Interviewer: The target is bacterial aspartate/glutamate leucyltransferase: MHILNRDIEFVEEGRECSYFNEQVSDIRYRYLHSCSTEQYQLMLERGWRRFGKMHFVPECKACTKCISMRIDVANYKFSKSEKRVISKNKDTKLFIRPPSITMEHLNLYDKYHKFMNEKKNWPYSPIEPNEYIKSYVDAKEEYAKEFLYVRDDKLIGVALVDVLPKSISAIYCYYDHDYQDLSIGKFSVLAQIKIAKEMKIPYIYLGYWIKDHYSMGYKESYNPFEVLKNRASLDQDTIWEKYEL

The starting minibinder is: MASIDEDGRLHARLNAEAARESEAGRRRWRRLVLLIFILAFGPDYTEDEAVRDFEFFRDLARGRPR

Folding the sequences together gives this model.
């Protein structure tokens, strides 16, 4: 038996939930050395997310408040405020490339997390290059992309985004807070919607939504959207339902 | 606890509560993390390196309050 480079599945149980005091968070992880477009589509439909080659899904025993959601692209219409964000970014250039690492990436990542430590009290430590690689660069499948936002010849935002024939998945986004009037986080989602419409991709997976949560409730503003109703294995059918606001 | 299934895939269960509540629980947790990382990435990991890398990834997966 070859003991190394195997795929791994594990659960971490019994950790305090990041969002609700006194709730218990259990998370199932799968580390996959490769993940085909077809396999990944099935995992996305079943509420799995990823950073690098590590895939995960909530498996909390009592709590069901972390709800997988996906934007219904075909029926999406941009609001007046969303059109203003797009207009403000008319001079922002978007480049789409395979994920990579440069000093610009690392400096912007640290700048973002230093600001979020100050503004929102997020834990902060300086990013190490290997941590960035394992979390954002290691997955080399053709669906793995980075969206680079450039203004005034300066990298001001990076989004890690998977682009599949039937899905876009927004993994992570970090940006330069000196350009906060451009709302790069929101602009990145709007850009993904425009790309999905052009490519006839039906859904954008934004991860987990927590209804009425001060920080995890914002995803409902991207409507219409659907929510996952069941914890399906890869062999079971999923139930996605339109969410009625 | 850890096991290897008939297809050679490692399955493990990490108990964060036990690790928080006792030295013995923390020792078992750290050993399993090391085993996972050695089997996924190769034998050159130390316990401290594996724990640090897992904790970084776990914190991303758990998300952050805004």

Designer: Every structure here is predicted, and every binding outcome is computed rather than measured.

Interviewer: What do the binder replacements G8T and G42V do?

Designer: G8 makes a backbone hydrogen bond to target R6, while G42 sits in a loop without a lasting contact. The design is predicted to bind much more weakly, with no reliable placement on the target. Either site may need glycine's backbone freedom.

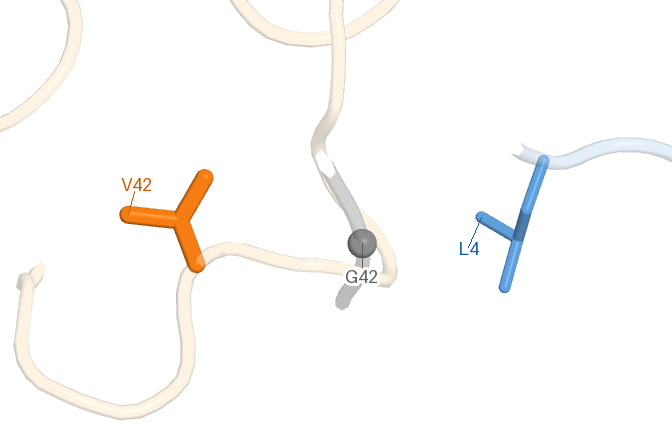
G42V near target L4, with the variant laid onto the earlier pose; old side chains are gray, new ones orange and target residues blue. Dashes in these pictures mark polar contacts in a single prediction; the discussion ignores those that don't recur across predictions.

Interviewer: How about R20H with W29K?

Designer: R20 hydrogen-bonds to the backbone of target G14, and W29 to target E12. The pair underperforms in silico. Neither new residue holds a contact, so losing those bonds is a plausible cause.

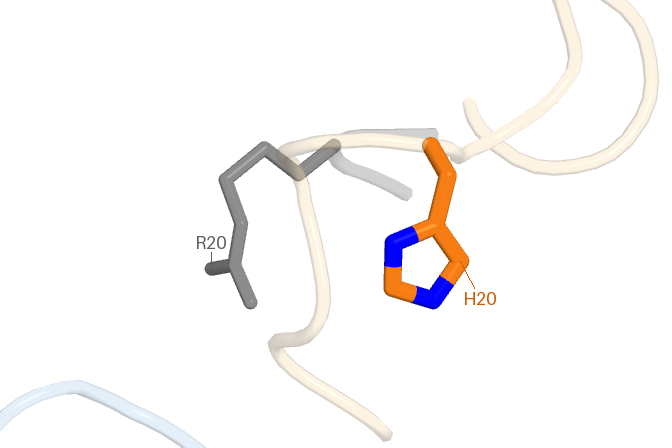
R20H, with the old binder laid onto the new pose and no target residue close enough to draw.

Interviewer: And I38T, in the second helix?

Designer: I38 only grazes target L4. This design is predicted to bind more tightly and becomes the running best. Threonine grazes L4 too, and binder R64 loses a hydrogen bond to target Y172, so the contacts don't explain the gain.

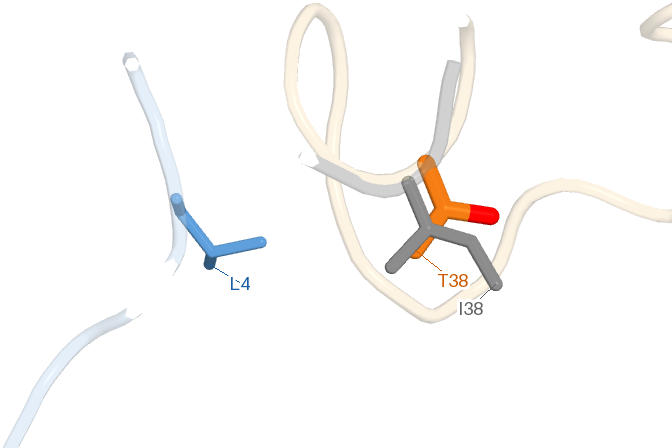
I38T beside target L4.

Interviewer: What happens on adding R13W and A40M?

Designer: R13 forms a salt bridge with target E13, and A40 rests against target Y31. Predicted binding is far weaker, and no dependable pose emerges. Tryptophan cannot keep the charge pairing, and methionine may crowd a space suited to alanine.

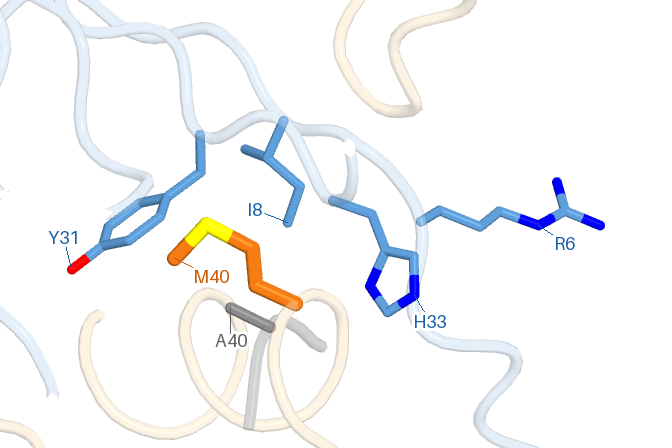
A40M among target R6, I8, Y31 and H33.

Interviewer: What about L14H with P65N?

Designer: L14, on the binder's second strand, lies against target F10 and E12; P65 touches target S18. The design underperforms badly in silico. Histidine keeps the backbone pairing and F10 but loses E12, while asparagine skims target W122 and Y214. Binder W29 also loses its bond to E12. Poorer packing or a looser tail could be responsible.

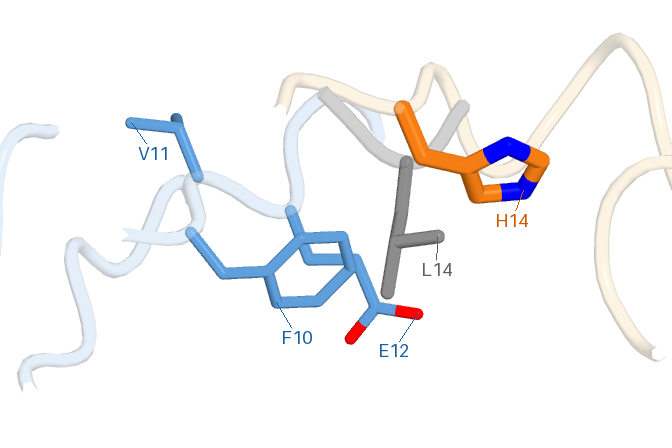
L14H with target F10, V11 and E12.

Interviewer: How do R9Q and R62F fare?

Designer: R9 touches target D7 and I8 and salt-bridges E9; R62 contacts target R15, Y19 and I27. Predicted binding is essentially unchanged, so neither is kept. Glutamine hydrogen-bonds to E9, and phenylalanine nestles among target Y19, I27, F56, P58 and Y208. Added packing may offset the lost salt bridge, or both may matter little.

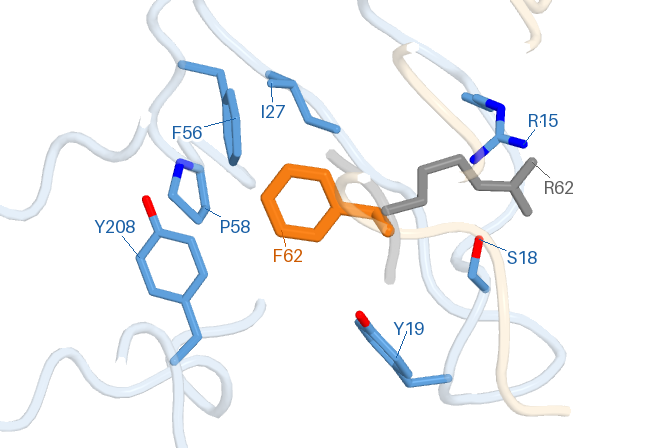
R62F amid target R15, S18, Y19, I27, F56, P58 and Y208.

Interviewer: And I36M together with A61W?

Designer: I36 sits against target I8 and F10, and A61 against target F56. The design is expected to bind far more weakly, and its position on the target is uncertain. Flexible methionine may fit less snugly, or tryptophan may be too bulky.

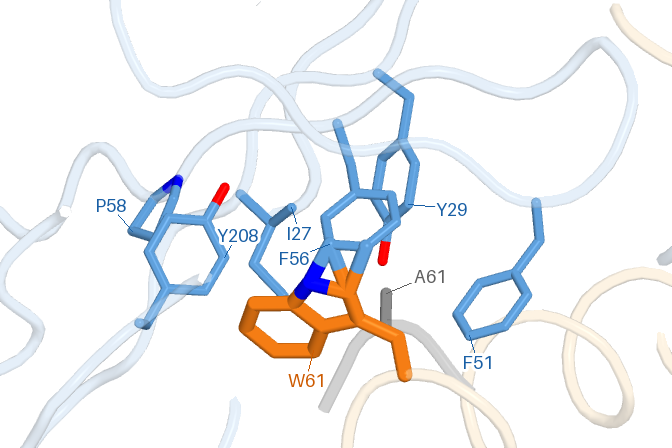
A61W with target I27, Y29, F51, F56, P58 and Y208.

Interviewer: What of L10Q and L14V, both on the second strand?

Designer: Both leucines pair their backbones with the target's, L10 covering target I8 and L14 covering F10 and E12. In silico, this underperforms by a wide margin. Glutamine still reaches I8 but loses a backbone bond to target D7, and valine falls short of F10. Leucine's hydrophobic reach probably supports the strand pairing.

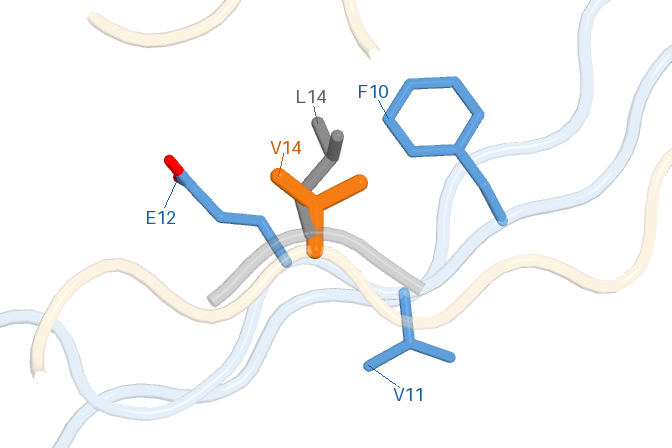
L14V beside target F10, V11 and E12.

Interviewer: Suppose the third helix takes F57W and L60F?

Designer: F57 contacts target F51, M54, K134 and S135, while L60 meets F51. Modelled binding is much weaker. Tryptophan retains only F51 and M54, and the new phenylalanine stays on F51. Two enlarged neighbors may fit this patch poorly.

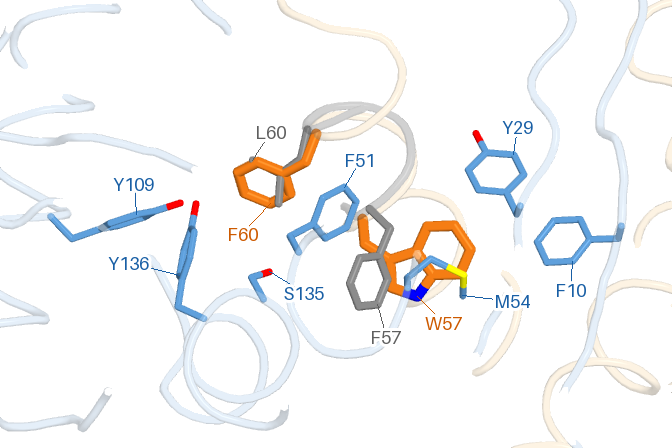
F57W and L60F with nearby target residues, including F51, M54, S135 and Y136.

Interviewer: What does A16S do alone?

Designer: A16, in the first helix, touches target E12 and R15 and bonds to the backbone of E13. The design performs about equally in silico, so alanine stays. Serine gains a hydrogen bond to E12 as binder W29 loses its own, possibly an even exchange.

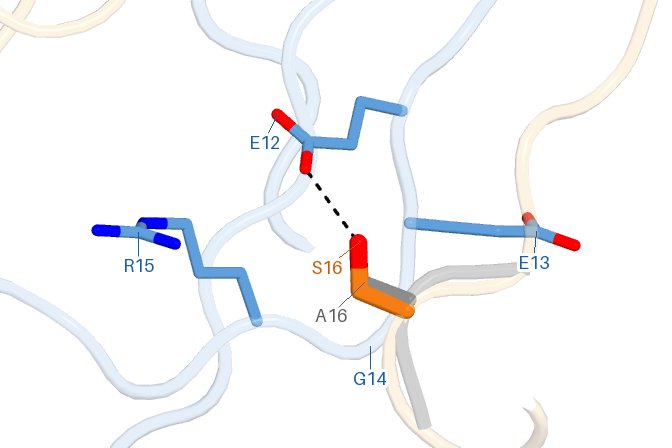
A16S alongside target E12, E13, G14 and R15.

Interviewer: And L14S with A61K?

Designer: L14 covers target F10 and E12, and A61 faces target F56. The design is predicted to bind far more weakly, without a trustworthy pose. Serine removes hydrophobic surface, while lysine brings a long, charged chain to an aromatic patch; either could hurt.

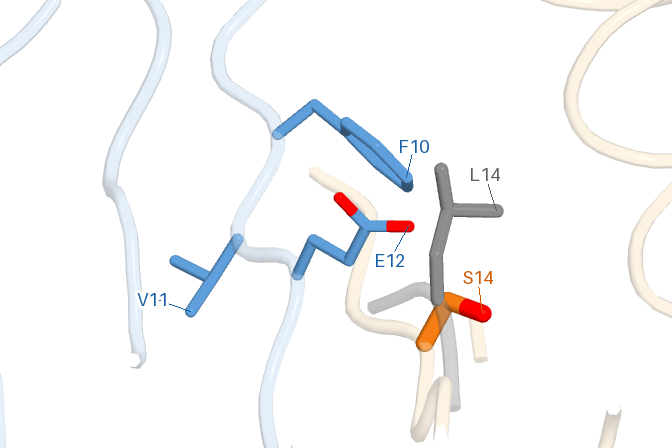
L14S near target F10, V11 and E12.

Interviewer: How about A40T and L60K?

Designer: A40 leans on target Y31, and L60 on target F51. This one underperforms in silico. Both contacts persist and lysine adds target Y136, but the binder's strand loses its salt bridge to target E9 and backbone bond to D7. These aromatic surfaces may prefer nonpolar partners.

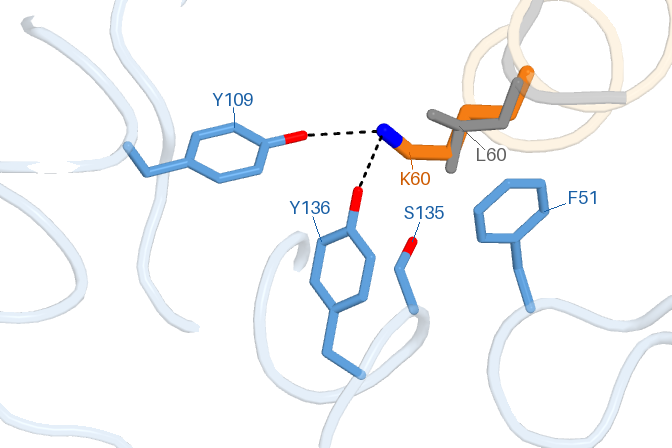
L60K among target F51, Y109, S135 and Y136.

Interviewer: What comes of G8E with R64L?

Designer: G8 bonds through its backbone to target R6, and R64 lies along target W122. Computed binding is much weaker. The binder shifts, leaving glutamate brushing target N121 and leucine on target S18, while binder R9 loses contacts. As with G8T, losing glycine may disturb the strand, though neither design isolates it.

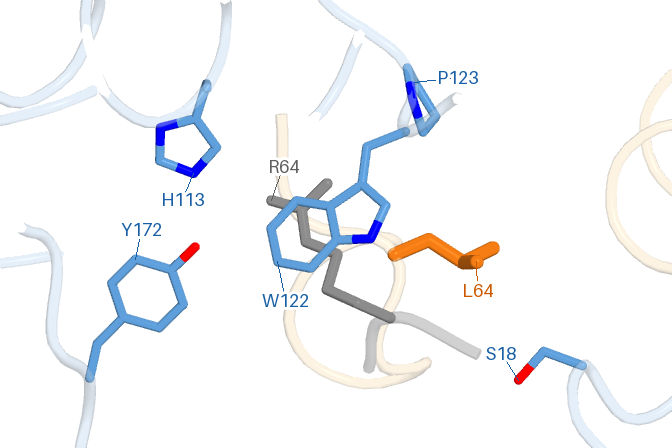
R64L with target S18, H113, W122, P123 and Y172.

Interviewer: And R28E with F57V?

Designer: R28, in the second helix, has no persistent target partner; F57 spans target F51, M54, K134 and S135. The pair outperforms in silico and joins I38T in the running best. Glutamate has no partner either, and valine keeps only M54, while binder R62 and R64 regain hydrogen bonds to target E16 and Y172. Glutamate might ease repulsion in its arginine-rich helix, but the replacements' effects can't be separated.

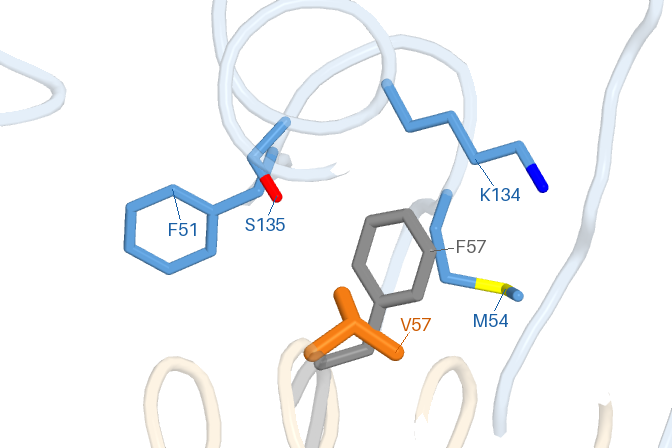
F57V facing target F51, M54, K134 and S135.

Interviewer: What if A61W comes with L10M?

Designer: A61 touches target F56, and L10 covers target I8 while pairing with D7 and E9. The design underperforms heavily in silico. Methionine preserves leucine's contacts, and tryptophan reaches target I27, F51, F56 and Y208. The contacts don't explain the drop, though the other designs enlarging position 61 also suggest that bulk is costly.

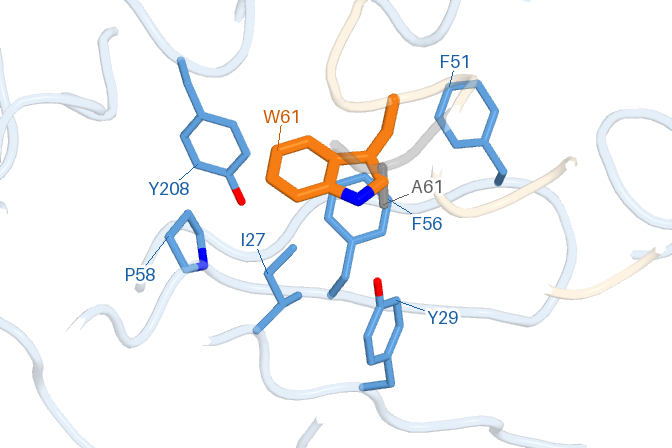
A61W surrounded by target I27, Y29, F51, F56, P58 and Y208.

Interviewer: How do H11R and G63K compare?

Designer: H11 rests on target E9, and G63 lightly touches target S18 and Y19. The design is predicted to bind more weakly. Arginine salt-bridges E9 but approaches target R28, lysine adds no contact, and binder L10 loses its bond to target D7. Charge repulsion or a less flexible tail may outweigh the new bridge.

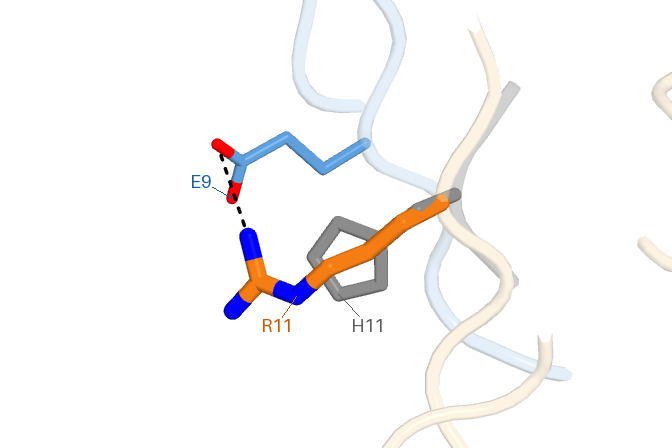
H11R next to target E9.

Interviewer: What about F37M with L60F?

Designer: F37 makes no sustained target contact, and L60 meets target F51. Here the design underperforms in silico. Methionine stays out of the interface, while F60 touches target F51, F56, I171 and Y172, and the binder's own F56 leaves target I127. The larger ring may displace its helix, or F37 may support the fold.

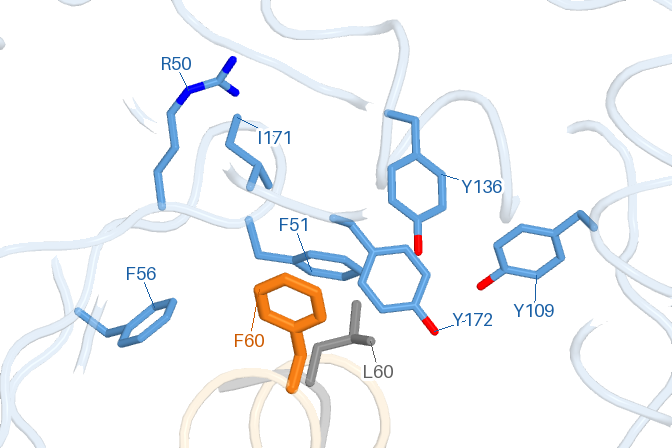
L60F with nearby target residues, including F51, F56, I171 and Y172.

Interviewer: And L39A with V57F?

Designer: L39 bonds to the backbones of target N5 and R6 and leans on R6; V57 touches target M54. The design is predicted to bind more tightly and becomes the running best. Alanine keeps the N5 bond and meets target I8, while phenylalanine recovers target F51, K134 and S135. Refilling that patch plausibly helps, although L39A may contribute.

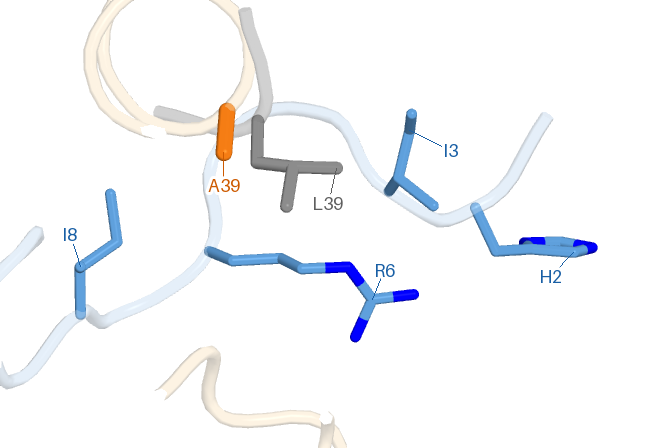
L39A near target H2, I3, R6 and I8.

Interviewer: Which design ranks highest overall?

Designer: That one, which carries R28E, I38T and L39A and is predicted to bind much more tightly than the start, with a confidently modelled interface: MASIDEDGRLHARLNAEAARESEAGRREWRRLVLLIFTAAFGPDYTEDEAVRDFEFFRDLARGRPR

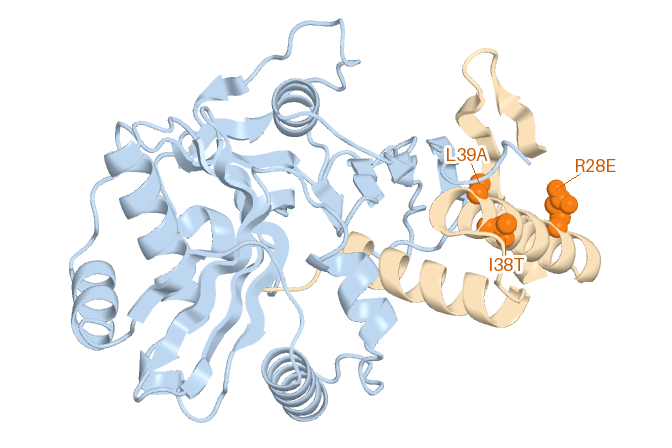
The whole final complex, with the target pale blue, the binder pale orange and side chains that differ from the start as orange spheres.

Interviewer: So what does this target want from a binder?

Designer: The predictions favor a binder strand paired along target D7 to E13, with glycine at 8 and leucines at 10 and 14 covering target I8 and F10. Binder R13, R20 and W29 add polar links to target E13, G14 and E12. From the helices, they favor hydrophobic side chains sized to fit: I36 on target I8 and F10, F57 and L60 around target F51, and alanines at 39, 40 and 61 against target I8, Y31 and F56. Threonine at 38 is favored despite minimal contact.

They disfavor designs that replace G8, shorten L14 or make it polar, enlarge A40 or A61, or put phenylalanine or lysine at 60. Those replacements all came with partners, so each warning is an inference, and extra contacts alone are no guarantee of tighter predicted binding.